Side-chain substitutions in a minibinder against a FeoA-like domain

The target is a ferrous iron transporter FeoA-like domain-containing protein from a Planctomycetota bacterium.

Target sequence: MSPSEPSLATLALNHRGIVREVVGNGAAADRLRELGLTRGTSVELLRQAPFGGPMIFSLRGYQLCLRPTEAAKVLVGLSTSPQ

Starting minibinder: MEVILKVPNEDGSYILLDVDMAAYKESENELIVDAIVDILEEEDSIGLNNLQIEFKKGKPPKAYIVLSKGKLTEEQKKIIAEKLIEIAKEEYLQ

A model of the two together, with the target as the first chain:
């Protein structure tokens, strides 16, 4: 297990990640992929509530709220800002 | 904050929703409230129903359905938005 593997849950505010994959094969993972969290998608963290509150991301021109536990399932490669 | 909502179905029964929401100051004149809405009895439900409430100075509140992949009807979404606007006013503006 890679304790430092980056995911949407580890993005810094206003930083972007490029989606590598969504971990898992269950309904929850499928729903994340249906939301556009697919390999190559650029995702930016816009807002984060403290202590387990919603994280708000921007992707494909719209916003998506995820819990940190959901965001942690989406692995990313970090991109340099602004691209 | 977390709240539980009871929202009617068309057949007169009700569904229970778990709403996890937080407010964020977008600017001096704008507050954004982001909400994840789960249908409580659905196992493995991630908050695939997202609402955003926008409070702009001098404007009435607006609620947007940002994402809806659950089994919520348009009438239920309207009811949820109205309820959450009221709660957000009390929690974040008053």
């Amino acid at each position: 297990m890679s304790p430092s593997e980056p995911s949407l849950a580890t993005l810094a505010l206003n930083h972007r990640g490029i989606v590598r994959e969504v971990v898992g094969n269950g309904a929850a993972a499928d729903r994340l992929r249906e939301l556009g969290l697919t390999r190559g998608t650029s995702v930016e963290l816009l807002r984060q509530a403290p202590f387990g509150g919603p994280m708000i991301f921007s992707l494909r021109g719209y916003q998506l709220c995820l819990r940190p536990t959901e965001a942690a399932k989406v692995l990313v490669g970090l991109s340099t800002s602004p691209q | 904050m977390e709240v539980i909502l009871k929202v009617p179905n068309e057949d007169g029964s009700y569904i229970l929703l778990d709403v996890d929401m937080a407010a964020y100051k977008e600017s001096e004149n704008e507050l954004i409230v982001d909400a994840i809405v789960d249908i409580l009895e659905e196992e493995d439900s991630i908050g695939l129903n997202n609402l955003q409430i926008e409070f702009k100075k001098g404007k009435p509140p607006k609620a947007y359905i940002v994402l809806s992949k659950g089994k919520l009807t348009e009438e239920q979404k309207k009811i949820i938005a109205e309820k959450l606007i009221e709660i957000a006013k009390e929690e974040y503006l008053q």

Nothing here rests on measurement: every structure and every effect on binding is a computed prediction.

The first step makes I32->N + D38->P in the starting design, which serves as the initial template. The short version: likely worse binding. In the template, binder I32 only brushes target R47, while D38, on the same strand, forms a salt bridge with target R67. Proline removes that charge and fits poorly in most strands, which may explain the decline, although N32 could share the blame. The variant cannot be placed reliably on the target, and the template stands.

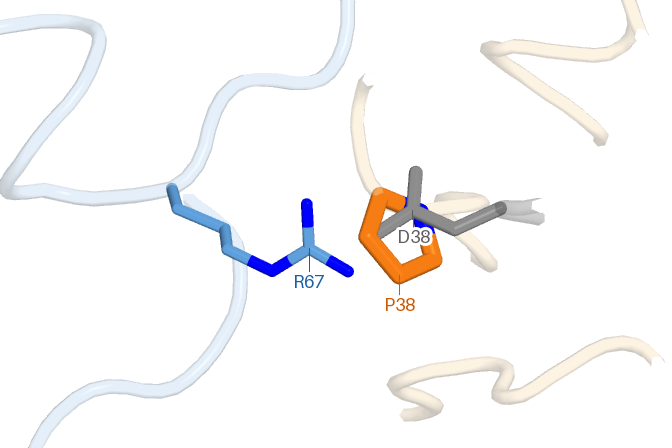
D38->P near target R67, with the variant overlaid on the template's pose; the old side chain is gray, the new one orange and target residues blue. Each close-up shows one of several predicted models, with close polar atoms joined by dashes; the discussion ignores those that don't recur across predictions.

The I32->V + D34->Y variant shows essentially unchanged predicted binding. Binder D34 makes a salt bridge with target R47 and rests against I56 and C65. Tyrosine lies against all three and hydrogen-bonds to target Q63, but the salt bridge goes, binder V66 leaves Q63, and V32 has no lasting contact. Gains and losses may cancel, and neither substitution is kept.

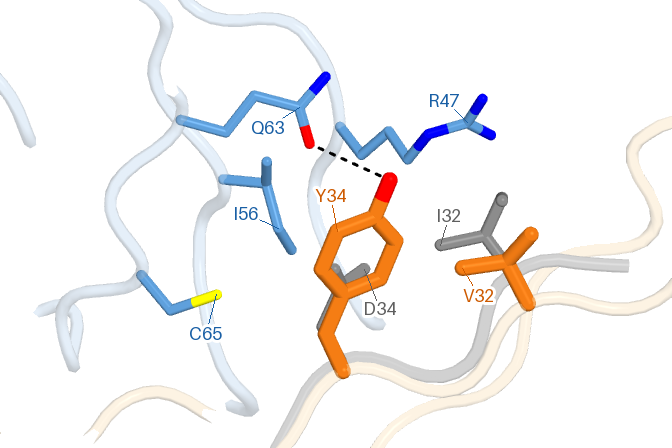
D34->Y and I32->V with target R47, I56, Q63 and C65.

With Y24->F + V66->L, predicted binding comes out stronger than for the template. Binder Y24 touches only target R47, whereas phenylalanine spreads across R47, Q48, A49 and I56. Shedding the hydroxyl plausibly lets the ring settle into this partly nonpolar patch. L66 has less contact with target Q63 than valine had; elsewhere, binder L67 gains target L64 and binder I46 loses target E70. The contacts point to F24, though its effect is not isolated. The pair enters the template.

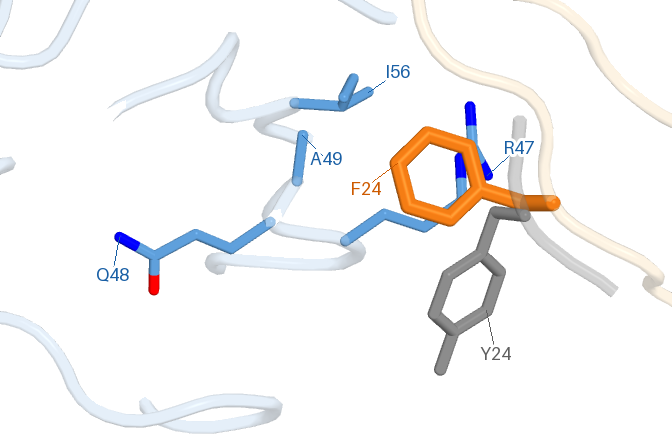
Y24->F with target R47, Q48, A49 and I56.

Our model suggests that D20->Y + Q52->D severely hinders recognition of the target. Binder D20 sits against target P54 and pairs with R67, and binder Q52 hydrogen-bonds to target Q63. Tyrosine puts a bulky neutral ring in place of the charge, and aspartate may be too short to reach Q63. No dependable bound structure emerges to tell these possibilities apart, and both substitutions are dropped.

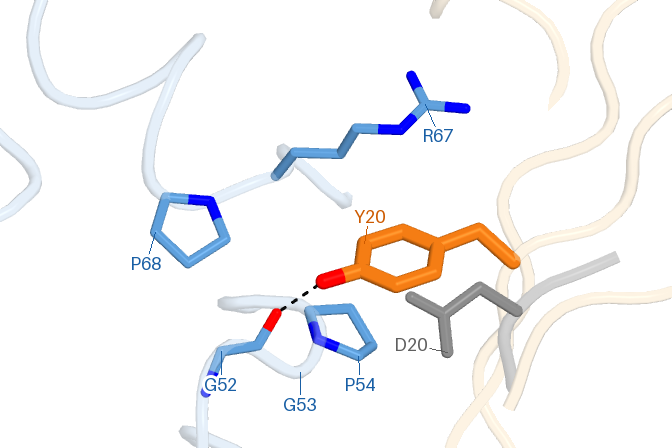
D20->Y with target G52, G53, P54, R67 and P68.

The short version for I46->F: likely no change in binding. In the current template, this binder loop residue only grazes target R67, and phenylalanine finds no regular partner. A larger hydrophobic group apparently adds little when it has no surface to cover. The template keeps isoleucine.

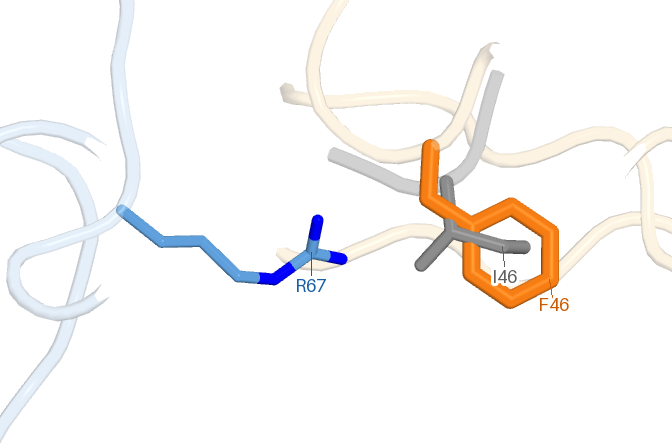
I46->F near target R67.

The I36->W variant shows greatly reduced predicted binding. Binder I36, on the same strand as D34 and D38, nestles among target P54, C65, L66 and R67. With tryptophan, the binder no longer docks convincingly. This lone substitution suggests a snug site that accepts a compact branched chain but has no room for an indole ring. I36 stays.

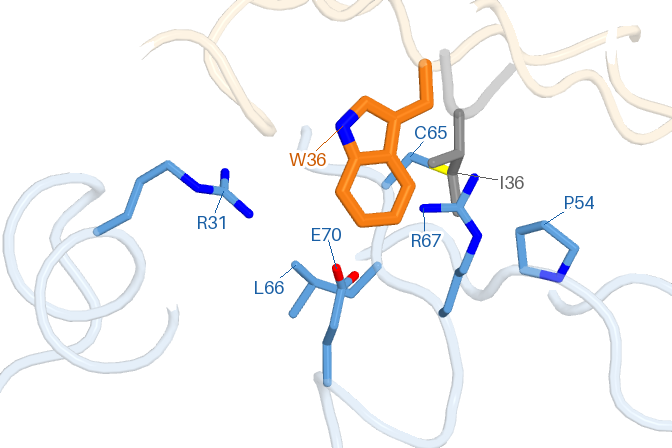
I36->W with target R31, P54, C65, L66, R67 and E70.

With F24->R, predicted binding comes out far weaker than for the template. The binder's phenylalanine covers target R47, Q48, A49 and I56. Arginine gives up that flat nonpolar face and would bring a positive charge close to R47. Both effects are plausible causes, though the variant's position on the target is too uncertain to confirm either. F24 is retained.

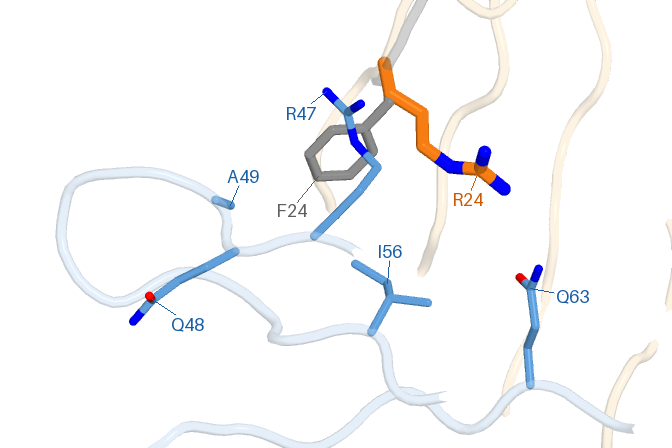
F24->R with target R47, Q48, A49, I56 and Q63.

Our model suggests that L48->V + N50->D strongly hinders recognition. Binder L48 leans on target R31 from a loop, while N50, in the following strand, touches target C65 and hydrogen-bonds to its backbone. Valine has less reach, and aspartate lacks the amide that lets asparagine donate a hydrogen bond. Either loss could matter, and no trustworthy complex is obtained. The pair is discarded.

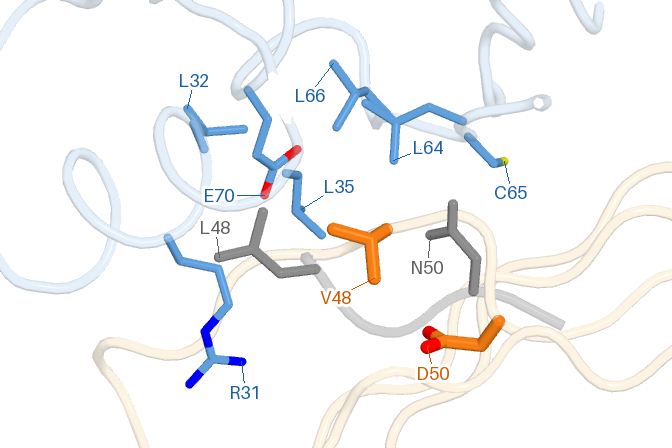
L48->V and N50->D with target R31, L32, L35, L64, C65, L66 and E70.

The short version for N50->V + Q52->H: likely much worse binding. Valine cannot reproduce the side-chain hydrogen bond from binder N50 to the backbone of target C65, and histidine changes the geometry of the group facing target Q63. The binding mode becomes uncertain, and the template is unchanged. Both replacements of N50 accompany steep declines, which suggests that its amide matters, although neither is tested alone.

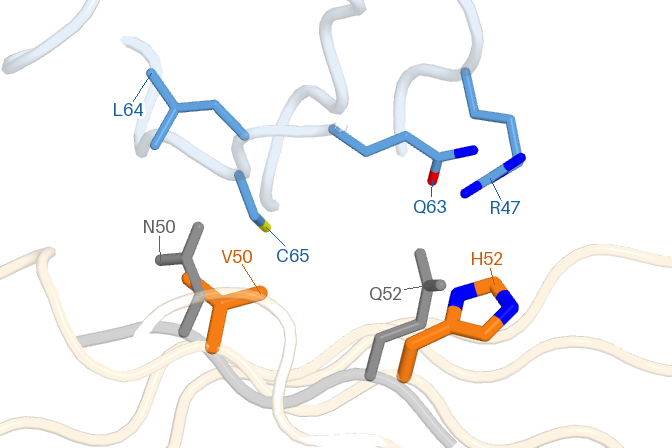
N50->V and Q52->H with target R47, Q63, L64 and C65.

The D18->I + A22->L variant shows sharply reduced predicted binding and is set aside. These residues share a binder strand and make only glancing contacts, D18 with target R67 and A22 with target A49. Such light contacts do not explain so large an effect, and the variant yields no credible complex. One possibility is that leucine crowds a gap that alanine fits.

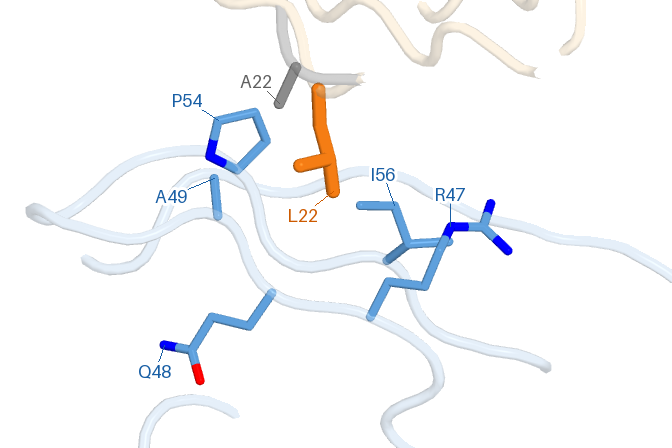
A22->L with target R47, Q48, A49, P54 and I56.

With L48->H + K69->E, predicted binding comes out stronger than for the template. Both binder loop residues initially lie against target R31. Histidine instead forms a hydrogen bond with target E70, while glutamate keeps only a faint contact with R31, and binder L67 loses target L64. The new bond may help, as may removing a positive lysine from beside an arginine, but the two cannot be separated. The template takes both.

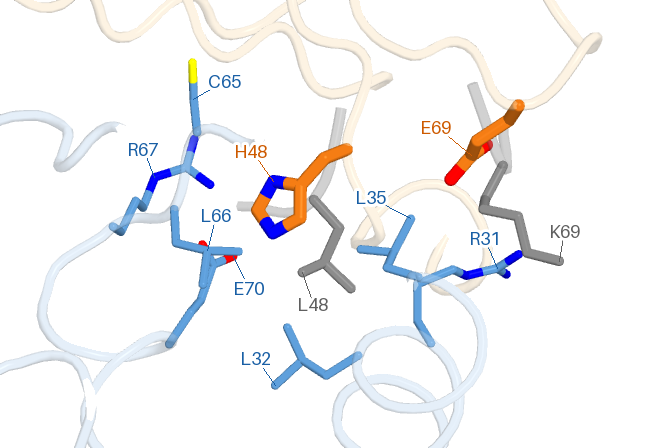
L48->H and K69->E with target R31, L32, L35, C65, L66, R67 and E70.

Our model suggests that D34->Y, now made alone, enhances recognition. The binder trades its salt bridge at this position for hydrogen bonds to target R47 and Q63, with the ring lying against R47, I56 and C65. Binder E26 takes up a salt bridge with R47, and S45 gains a backbone hydrogen bond to target R31. On the other side of the balance, binder Q52 loses its bond to Q63 and D38 comes near the like-charged target E70.

Tyrosine seems to suit a site that offers both nonpolar surface and polar partners. Its neutral showing in the second step may reflect the accompanying I32->V or the different template. Y34 is adopted.

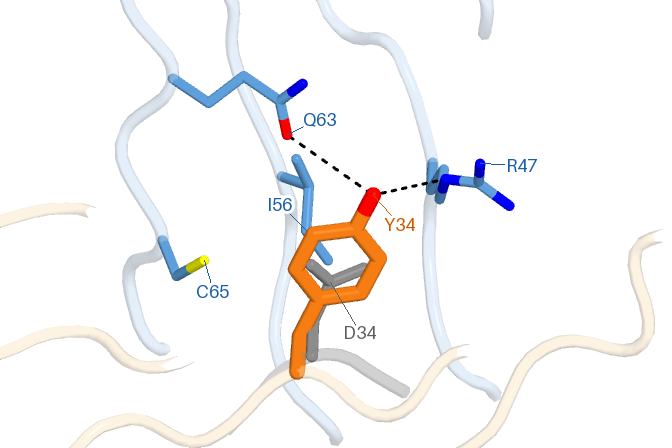
D34->Y with target R47, I56, Q63 and C65.

The short version for F24->H + L67->I: likely worse binding. Histidine hydrogen-bonds to target R47 and still touches it, but relinquishes Q48, A49 and I56. Binder residue 67 shifts from target L35 to Y62 and L64, and binder D20 and A22 both lose target P54. One new hydrogen bond seems a poor exchange for broad nonpolar contact, in keeping with the arginine result at position 24, though I67 may contribute. Neither is kept.

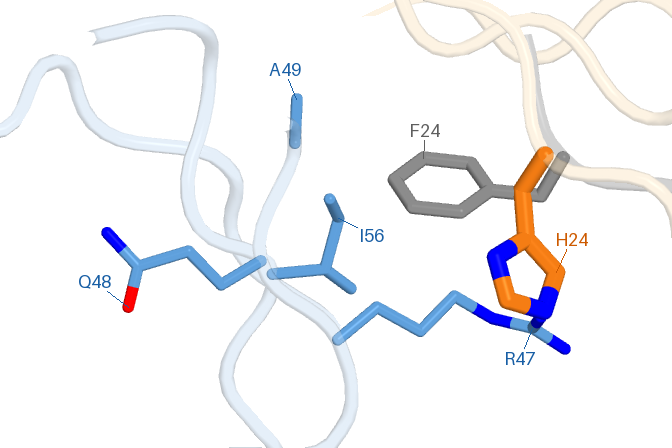
F24->H with target R47, Q48, A49 and I56.

The D18->F + L67->V variant shows about the same predicted binding as the template, which remains in place. Binder D18 by now forms a salt bridge with target R67, which phenylalanine merely skims. Valine exchanges leucine's firm contact with target L35 for light ones with L35, Q63 and L64. The thinner contacts do not account for the even result, but they suggest that this salt bridge is dispensable and that position 67 tolerates a smaller hydrophobic residue.

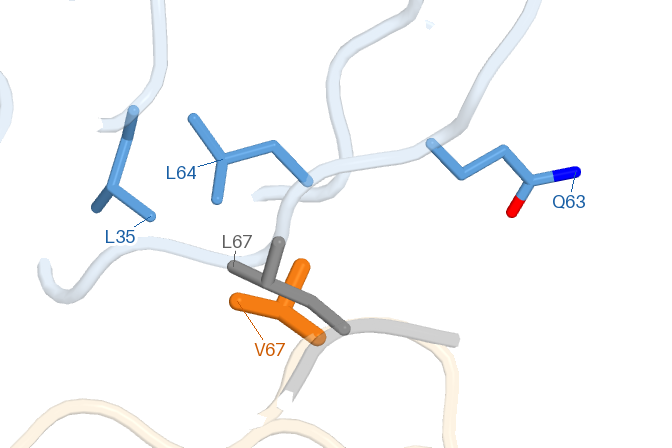
L67->V with target L35, Q63 and L64.

With M21->S + L67->E, predicted binding comes out far weaker than for the template. Binder M21 has only marginal contact with target P54, while L67 rests on target L35. Glutamate would set a charge against that nonpolar residue, a harsher change than isoleucine or valine. Serine might also weaken the binder's own fold. No well-defined complex is predicted, and the pair is rejected.

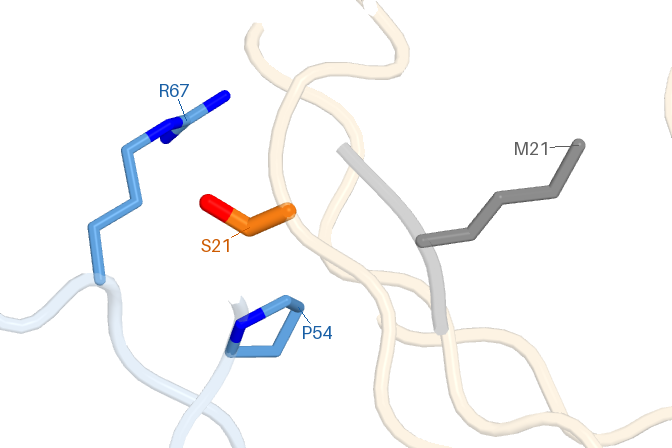
M21->S near target P54 and R67, with the variant overlaid on the template's pose.

Our model suggests that D20->W + Y34->I greatly hinders recognition. Tryptophan lies against target G53 and R67 but lacks the salt bridge and P54 contact of binder D20. Isoleucine keeps target I56 and C65 while losing R47 and Q63, and binder S45 loses its bond to target R31. Nonpolar contact apparently cannot replace the polar interactions with these arginines, though each substitution's share is unknown. D20 and Y34 remain.

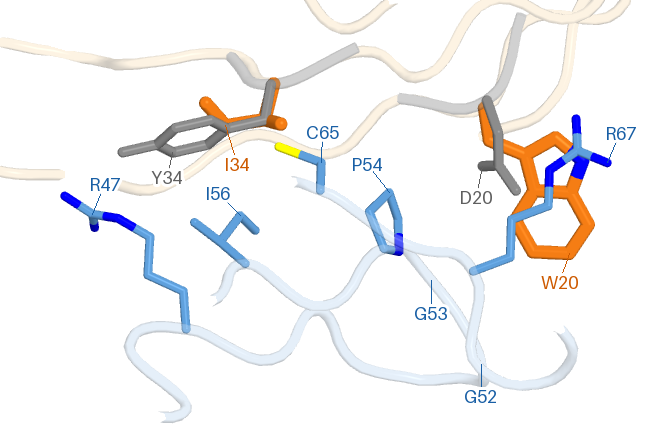
Y34->I and D20->W with target R47, G52, G53, P54, I56, C65 and R67.

The short version for I46->F + E69->L: likely better binding. Binder E69 touches target R31 but sits near the like-charged target E34. Leucine removes that repulsion and settles against E34 and L35 in the target helix. Residue 46 only grazes R31 before and after, and I46->F alone was neutral on an earlier template, so L69 is the likelier source of the gain. Both are kept.

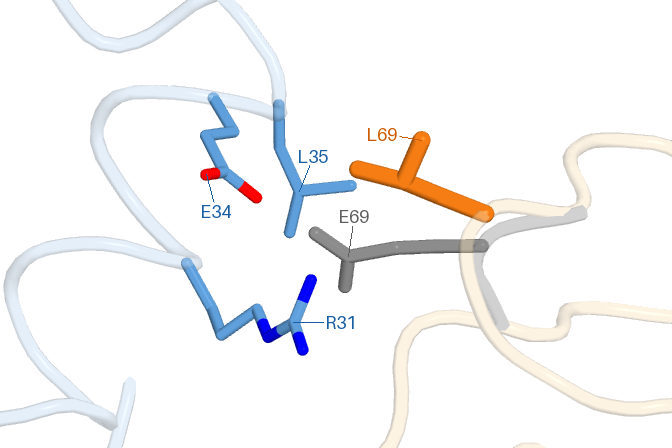
E69->L with target R31, E34 and L35.

This last template is the best design overall, with a confidently modelled interface and much better predicted binding than the start. It differs by Y24->F + D34->Y + I46->F + L48->H + V66->L + E69->L.

Final minibinder: MEVILKVPNEDGSYILLDVDMAAFKESENELIVYAIVDILEEEDSFGHNNLQIEFKKGKPPKAYILLSLGKLTEEQKKIIAEKLIEIAKEEYLQ

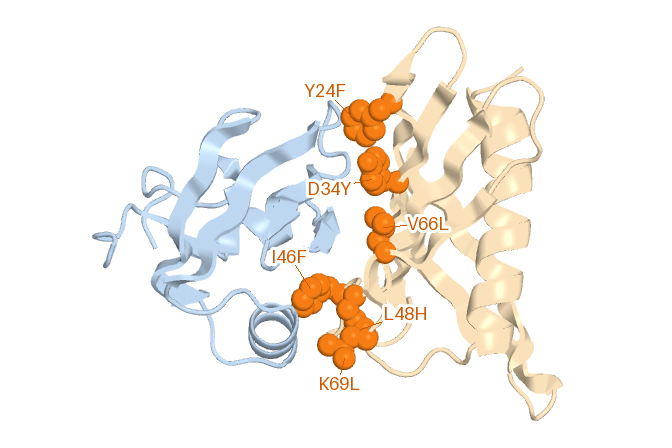
The final complex, with the target pale blue, the binder pale orange and side chains that differ from the start as orange spheres.

The predictions favor a binder that combines fitted hydrophobic contacts with acidic partners for the target's arginines. Around target R47 and I56, they favor phenylalanine at binder position 24 and tyrosine at 34, with binder E26 supplying a salt bridge. Beside target C65, position 36 needs a compact hydrophobic residue such as isoleucine, and N50 appears valuable for its hydrogen bond to the backbone. Target R67 pairs with binder D18, D20 and D38, of which D18 seems the most expendable. Target L35 draws leucines at 67 and 69, along with H48, which in the final model rests there rather than bonding to E70.

The predictions disfavor tryptophan at 36 and arginine at 24. On the less certain evidence of paired substitutions, they also argue against histidine at 24, aromatic rings at 20, added bulk at 22, proline at 38, replacement of N50 or Q52, and charged side chains at 67 or 69.